# Designing a Minibinder Against a Bacteroidia Protein Tyrosine Phosphatase

An exposed β-strand offers backbone hydrogen bonds to a partner, but water can satisfy those just as well. On this protein tyrosine phosphatase from Bacteroidia, such a strand lies beside a helix bearing both charged and hydrophobic side chains, so a binder must meet two kinds of surface at once. Every structure and effect described here is computed, and none comes from a binding measurement.

Target sequence: MKILILCTGGNSCRSLMAETFLQQKDQTLEVFSAGINPDEQTDPMAIKVMDEIGIDIRNKKPKSFSMFEGMTVDYLITLCDGTKDKLPAVNILYNHKIHLGFSDPRKGACSEPENIEIYREIRDEIKNELDYFYNRILVREFVRS

Starting binder: GRPLTFEELKALSQDEIARYLAGEVRPGKRVKEASAARPSDDRIEVRIIFEDGSVVEIEFRRLQ

This is the structural model for those sequences.
């Protein structure tokens, strides 16, 4: 099963955390993440707060959504700023699509790199969202056409 | 319990689908509005708006 987590931002913080949490829930999943405007590198504070809970993301690298164009995924998960960000049309095919909007994306960790408490809150919120996706939303039957 | 299959979701009313998916999507967040629609026989769409303004939107499709 292929799952792409796509964000409007840099793929350096929230979407990398989401990829990691979901992949750890189930090793049989193929989990990828990408951004519309990828950053140069993973956010150092994201690395730090993930390390606090024993998870190493130092080798993760931001990826452009264009690497996945023409691909078909079982789930497309979109992470945006919650209420008003729109993802542009992308040439990625999906069986299911889930948009996870967050209540206060403008105060996100990526915009306040010296506020470790905000990074921890985002980490924990992302973990909860992916736990609920995995346990409640993910369809596990073999699909018939 | 396990997640419902597409056919099990399709057998529920729109209100039942909305309540099933809204109930535990985000613990500690109050649901302001939840709705479900079936724009075609192969698609189920769900929208959940929480009191804090956050949103979950889901599109299930039957594979062809």
């Amino acid at each position: 099963m292929k799952i792409l987590i796509l964000c409007t931002g840099g793929n350096s913080c929230r979407s990398l955390m989401a990829e990691t949490f979901l992949q750890q829930k189930d090793q049989t999943l193929e989990v990828f993440s990408a951004g519309i405007n990828p950053d140069e590198q993973t956010d150092p504070m994201a690395i730090k707060v993930m390390d606090e809970i024993g998870i190493d993301i130092r080798n993760k690298k931001p990826k452009s959504f264009s690497m996945f164009e023409g691909m078909t995924v079982d789930y497309l998960i979109t992470l945006c700023d919650g209420t008003k960000d729109k993802l542009p049309a992308v040439n990625i095919l999906y069986n299911h699509k889930i948009h996870l909007g967050f209540s206060d994306p403008r105060k996100g960790a990526c915009s306040e790199p010296e506020n470790i408490e905000i990074y921890r809150e985002i980490r924990d919120e992302i973990k909860n969202e992916l736990d609920y996706f995995y346990n409640r939303i993910l369809v596990r039957e073999f699909v018939r056409s | 319990g396990r997640p419902l299959t597409f056919e099990e979701l399709k057998a529920l009313s729109q209100d039942e689908i909305a309540r099933y998916l809204a109930g535990e999507v985000r613990p500690g967040k109050r649901v302001k509005e939840a709705s479900a629609a079936r724009p075609s026989d192969d698609r189920i769409e769900v929208r959940i708006i929480f009191e804090d303004g956050s949103v979950v939107e889901i599109e299930f499709r039957r594979l062809q």

The binder's third strand pairs with target residues N95 to G101, while its loops reach the target helix around E129 and R136. The binder has 64 residues, so every higher number belongs to the target. Each mutant is made from, and compared with, the best design so far, called the incumbent.

## 1. E59K

Binder E59, in the third strand, hydrogen-bonds to target Y94 and pairs its backbone with K97. With lysine here, predicted affinity falls sharply, and the mutant has no reliable bound structure. The charge reversal probably costs the Y94 bond and brings a positive group close to K97.

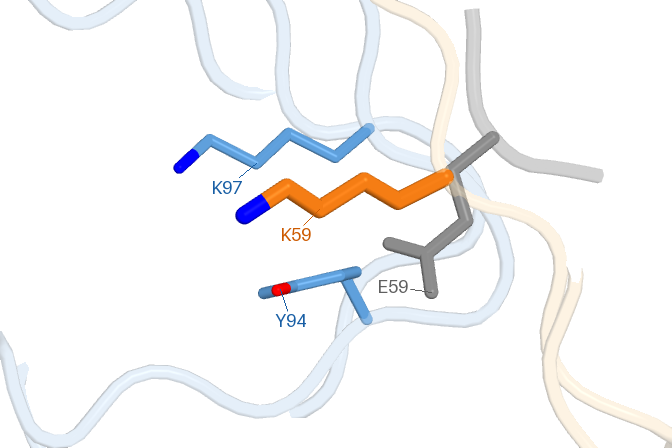
E59K is shown with target Y94 and K97, the old side chain in gray, the new one in orange and target residues in blue. Dashes in these pictures mark polar contacts in a single prediction; the text follows the consensus of the predictions, so the two can differ.

## 2. F6Y, L21S, E57P, E59I

Helical residues F6 and L21 have no lasting target contact, while E57 and E59 pair with target H99 and K97. The combination is predicted to weaken binding greatly, leaving no trustworthy placement. Proline lacks the amide hydrogen used in strand pairing, and isoleucine cannot hydrogen-bond through its side chain, but neither effect is isolated.

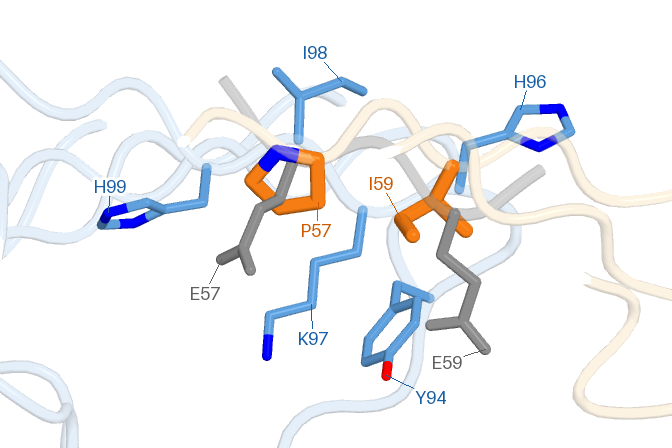
E59I and E57P are overlaid on the earlier pose, near target Y94, K97 and H99.

## 3. K29L, G53Q, E57W, E59M

Loop residue K29 forms a salt bridge with target E125, G53 grazes T83, and both glutamates belong to the paired strand. Predicted affinity again falls steeply, with no dependable complex. Losing the polar groups at 29 and 59 may contribute. The starting design remains the incumbent.

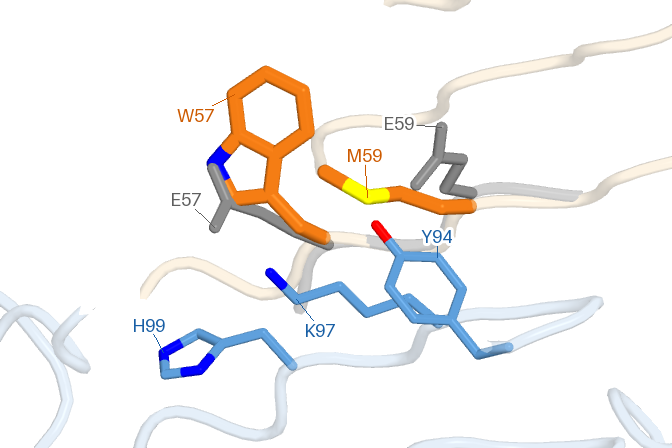
E59M and E57W are overlaid on the earlier pose, near target Y94, K97 and H99.

## 4. I58M

I58, in the middle of the third strand, rests against target I98. Methionine is predicted to strengthen binding, and this mutant becomes the incumbent. M58 keeps the I98 contact, while binder E59 gains contact with K97 and F60 with I98; R61 no longer lies against Y94. A flexible, unbranched hydrophobe may let the strands settle together more closely.

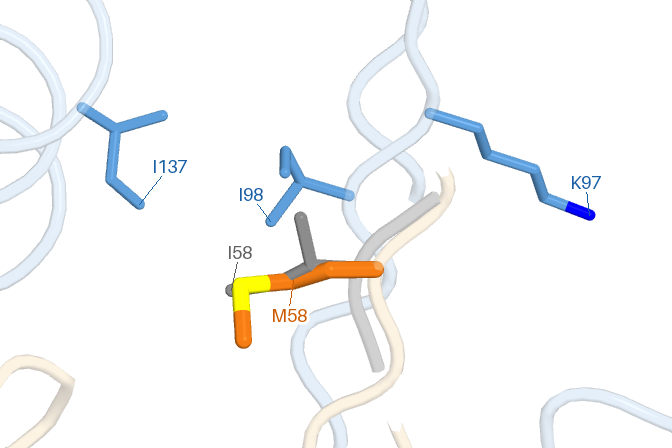
I58M is shown with target K97, I98 and I137.

## 5. L4K, T5W

In the first helix, the backbone of L4 hydrogen-bonds to target R140, and T5 only brushes R140 and F142. Predicted affinity rises, and both mutations are carried forward.

The binder shifts position. K4 has no persistent contact, but W5 lies against target H96, I137, R140 and E141. Binder E8 gains a salt bridge with R140 and Y20 gains hydrogen bonds to R136, while G1 and P3 lose contacts. The broad indole plausibly covers a surface that threonine cannot reach, although the two mutations are not tested separately.

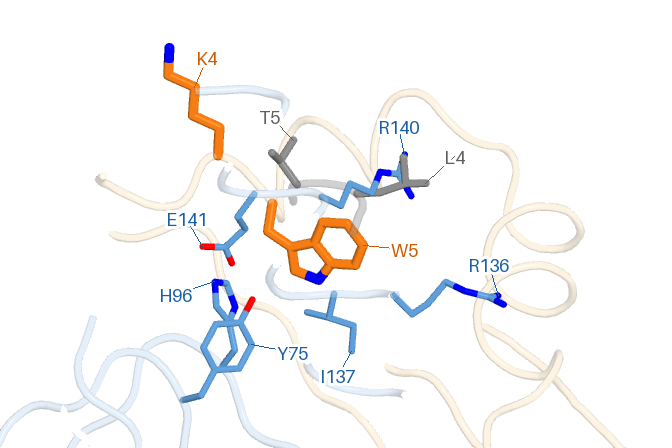
T5W and L4K are shown near target H96, I137, R140 and E141, with the old binder overlaid on the new pose.

## 6. Y20W, R26M, E59Y, R61K

Y20 hydrogen-bonds to target R136, and R26 forms a salt bridge with E129 and bonds to the G101 backbone. E59 and R61 both hydrogen-bond to Y94 from the paired strand. Replacing all four is predicted to weaken binding severely, and no credible binding mode emerges. Several polar anchors change together, so the loss cannot be assigned to one.

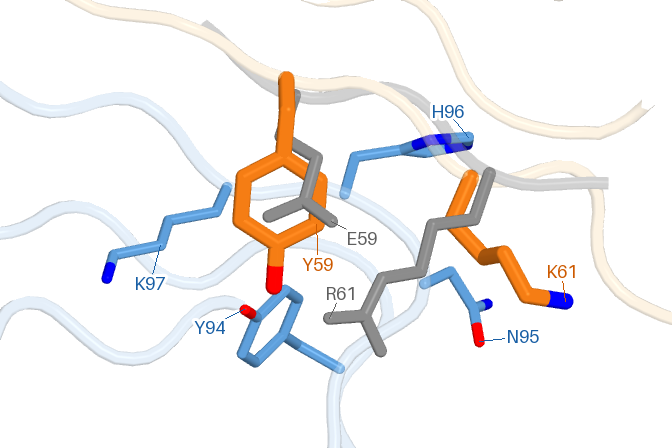
E59Y and R61K are overlaid on the earlier pose, near target Y94, N95, H96 and K97.

## 7. F60A

From the third strand, F60 contacts target H96 and I137, spanning strand and helix. Alanine brings a large fall in predicted affinity, and the binder's placement becomes uncertain. A methyl group probably leaves the space between these elements unfilled.

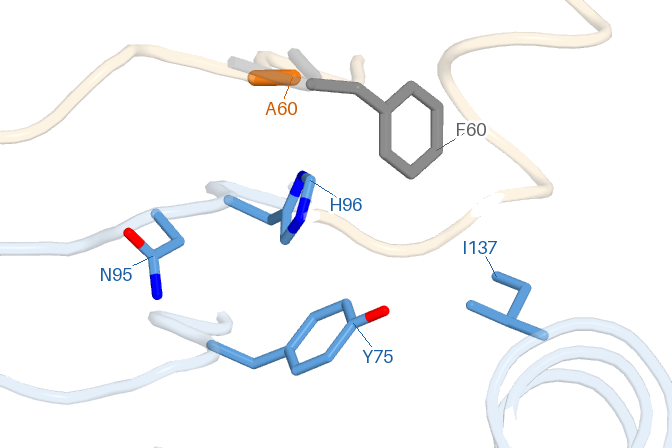
F60A is shown with target H96 and I137.

## 8. L21Y, R47V, V55F, L63P

L21, in the second helix, and V55, in the third strand, use their backbones to bond to target Y132 and G101, respectively. R47, in the second strand, has no regular target contact, and loop residue L63 touches N95. Predicted affinity rises, giving a new incumbent with all four mutations.

Both backbone bonds survive. Y21 adds contact with target I137 and a hydrogen bond to R140, and F55 lies across H99 and G101. V47 and P63 make no lasting contact, and the E8 salt bridge disappears. The added aromatic surface is a likely source of the gain, though no single mutation can be credited.

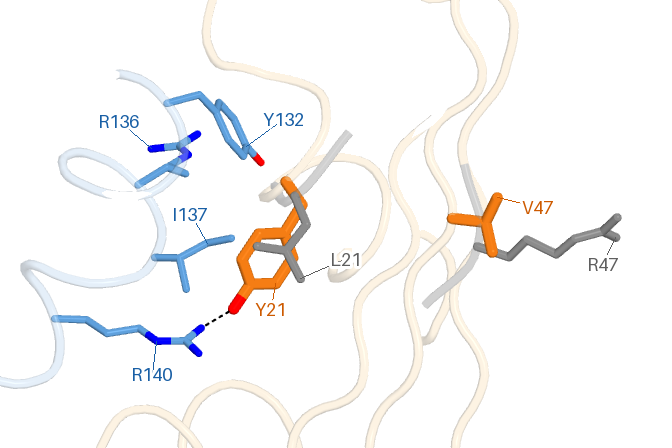
L21Y and R47V are shown with target Y132, R136, I137 and R140.

## 9. K4M

In the incumbent, K4 now touches S145, the target's last residue. Methionine is predicted to weaken binding. M4 loses that contact and W5 loses its packing against E141, despite new contacts with target F142 and V143. Lysine may better suit this polar, exposed position.

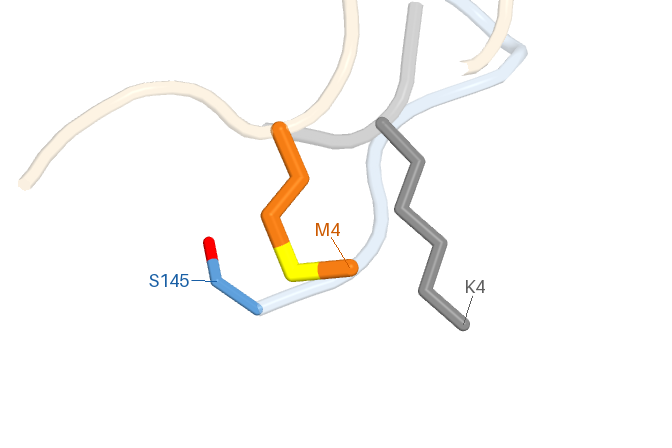
K4M is shown with target S145.

## 10. W5T, Y21L, F55V, M58I

These mutations restore four starting residues. W5 contacts target H96, R140 and E141; Y21 reaches Y132, I137 and R140; F55 covers H99 and G101; and M58 now touches I98, Y132 and I137. Predicted affinity falls a long way.

The binder moves, with T5 touching only E141, L21 grazing I137, V55 keeping just its backbone bond and I58 reaching only I98. The larger side chains appear to matter as a group, probably through the surface they bury.

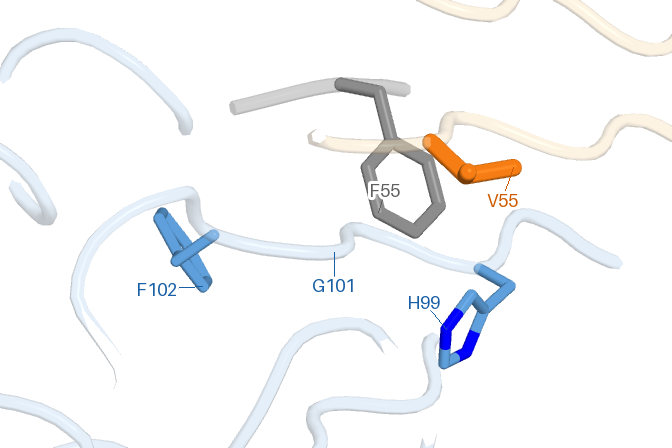
F55V is shown with target H99, G101 and F102.

## 11. R61K

At the end of the paired strand, R61 hydrogen-bonds to the backbone of target Y94, pairs with N95 and bonds to H96. Although lysine preserves the charge, predicted affinity falls markedly. K61 keeps the N95 and H96 bonds but touches Y94 without bonding to it, and binder W5 and M58 each lose a contact. Arginine's flat guanidinium, with its several donors, may fit here in a way that an amine cannot.

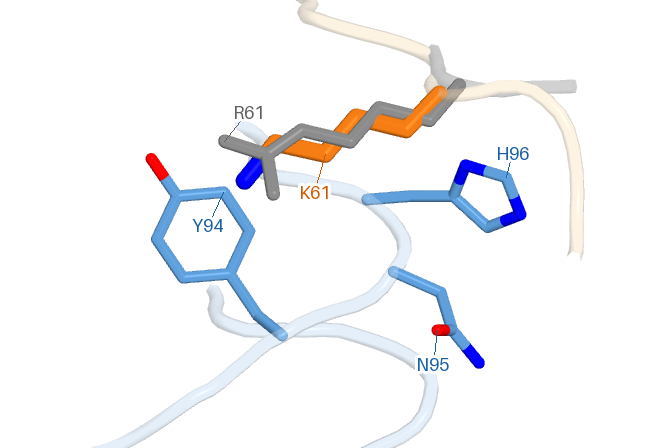
R61K is shown with target Y94, N95 and H96.

## 12. G53Q

G53, at the start of the third strand, makes only glancing contact with target S103. Glutamine is predicted to weaken binding. Q53 touches S103 just as lightly, and M58 loses contact with Y132. These contacts explain little; glycine may permit a backbone shape that glutamine strains.

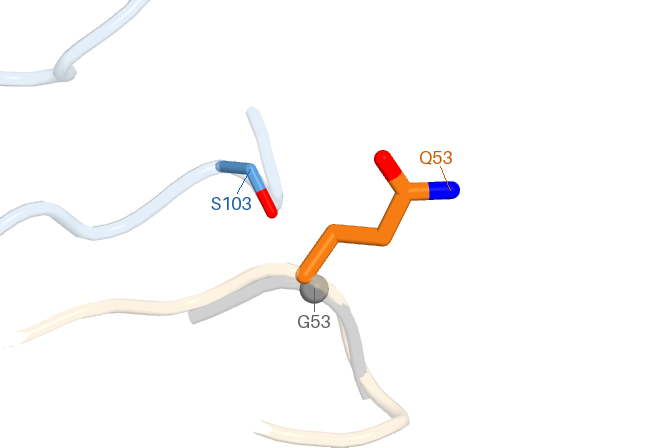
G53Q is shown with target S103.

## 13. F60D

F60 now sits among target H96, I98, I137 and R140. With aspartate, predicted affinity falls heavily. D60 hydrogen-bonds to H96 but loses the other three partners, and binder Y20, P27 and K29 also lose contacts. As with alanine, the missing ring is the likely cause, perhaps compounded by placing a charge beside two isoleucines.

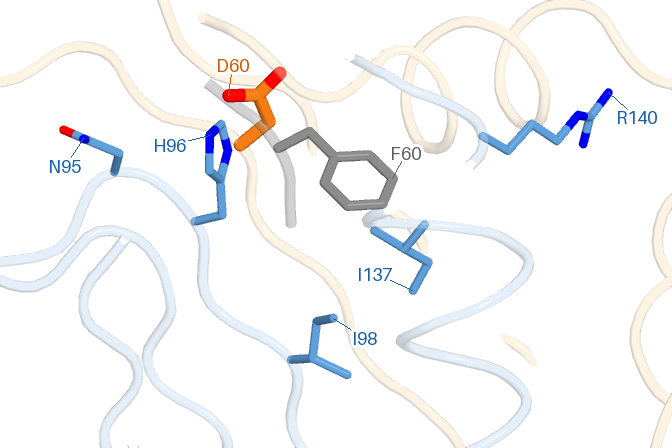
F60D is shown with target H96, I98, I137 and R140.

## 14. M58S

M58 links I98 on the target strand to Y132 and I137 on the target helix. Serine is predicted to weaken binding substantially. S58 only skims H96, K97 and I98, while binder Y20 trades R136 for R140. A short, polar side chain probably leaves this hydrophobic patch uncovered.

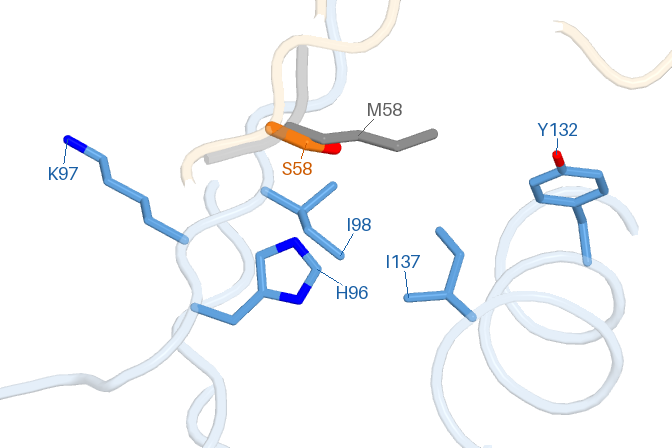
M58S is shown with target I98, Y132 and I137.

## 15. E57D, F60L

E57 pairs with and leans against target H99, while F60 contacts H96, I98, I137 and R140. Shortening both produces a steep fall in predicted affinity. D57 retains only backbone pairing, L60 reaches only H96, and binder R61 loses its pairing with N95. Leucine may be too small here, although E57D could share responsibility.

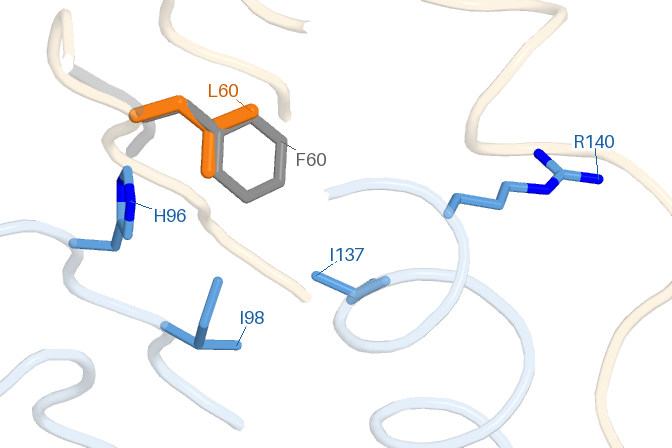
F60L is shown with target H96, I98, I137 and R140.

## 16. F50L, F55K

F50, in the second strand, has no sustained target contact, whereas F55 covers target H99 and G101. Predicted affinity falls. K55 keeps the backbone bond to G101 but loses the ring's packing, and Y21 loses its bond to R140. L50 still makes no contact, but could disturb the binder's own fold, so the cause remains open.

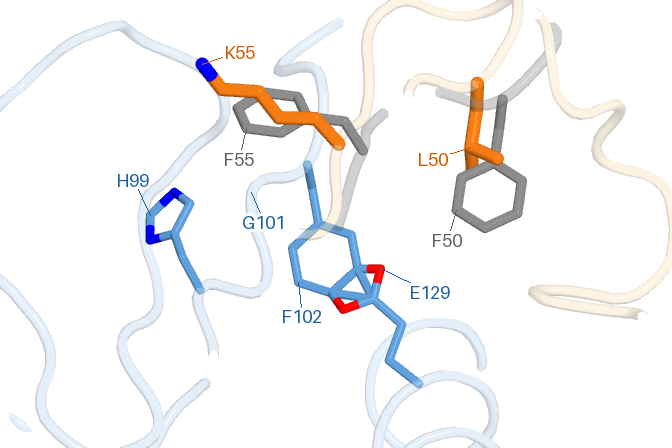
F55K and F50L are shown with target H99, G101, F102 and E129.

## 17. L9M, Y20W, R26K, R61K

L9, in the first helix, grazes target R140, and Y20 bonds to R136. R26 contacts E129 and Y132, and R61 engages Y94, N95 and H96. Together, these mutations are predicted to weaken binding greatly.

M9 and W20 gain contact with target F142, K26 keeps the E129 salt bridge, and K61 this time retains the Y94 bond. Binder W5, Y21 and K29 each lose an interaction. R61K is suspect because it is costly alone, but the Y94 bond cannot be the whole explanation.

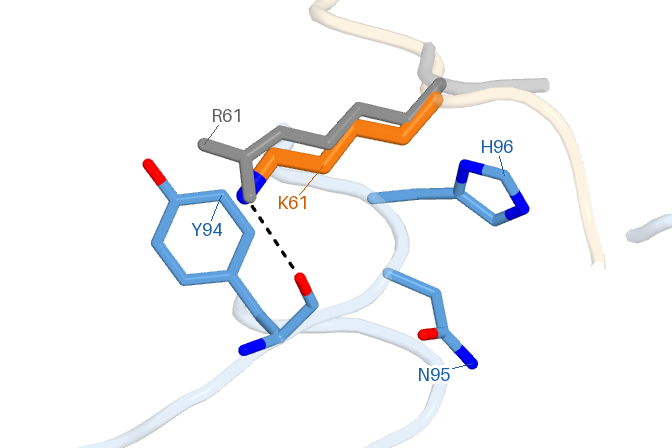
R61K is shown with target Y94, N95 and H96.

## The best design

Mutant 8 is the best overall, with predicted affinity far above that of the start and a confidently modelled interface. It carries L4K, T5W, L21Y, R47V, V55F, I58M and L63P.

Final binder: GRPKWFEELKALSQDEIARYYAGEVRPGKRVKEASAARPSDDRIEVVIIFEDGSFVEMEFRRPQ

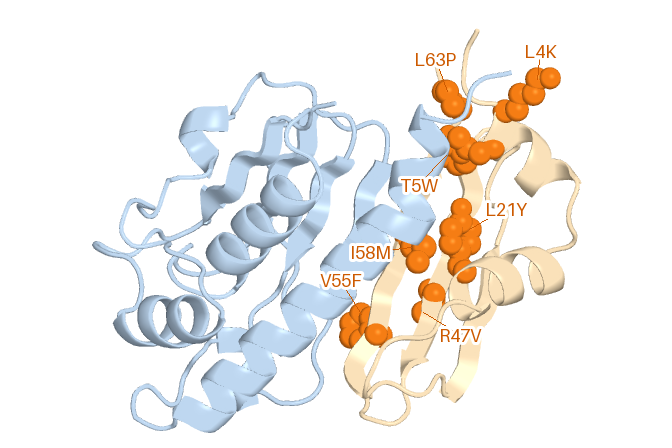
The final complex is shown with the target in pale blue, the binder in pale orange and the side chains that differ from the start as orange spheres.

## What this target wants

The predictions favor a strand whose positions 55, 57, 59 and 61 pair with target G101, H99, K97 and N95. Between the target's strand and helix, they favor large hydrophobes: methionine at 58 and phenylalanine at 60, against I98 and I137. Aromatic W5, Y21 and F55 extend this coverage, though their support comes from combined mutations.

At the polar rim, the predictions favor E59 and R61 near target Y94, lysine over methionine at 4, and glycine over glutamine at 53. The final model also has salt bridges from binder E24, R26 and K29 to target R136, E129 and E125, none tested alone.

The predictions argue against small or polar residues at 58 and 60, charge reversal at 59, and lysine at 61. Proline within the paired strand is also best avoided, on chemical grounds and the evidence of one combined mutant.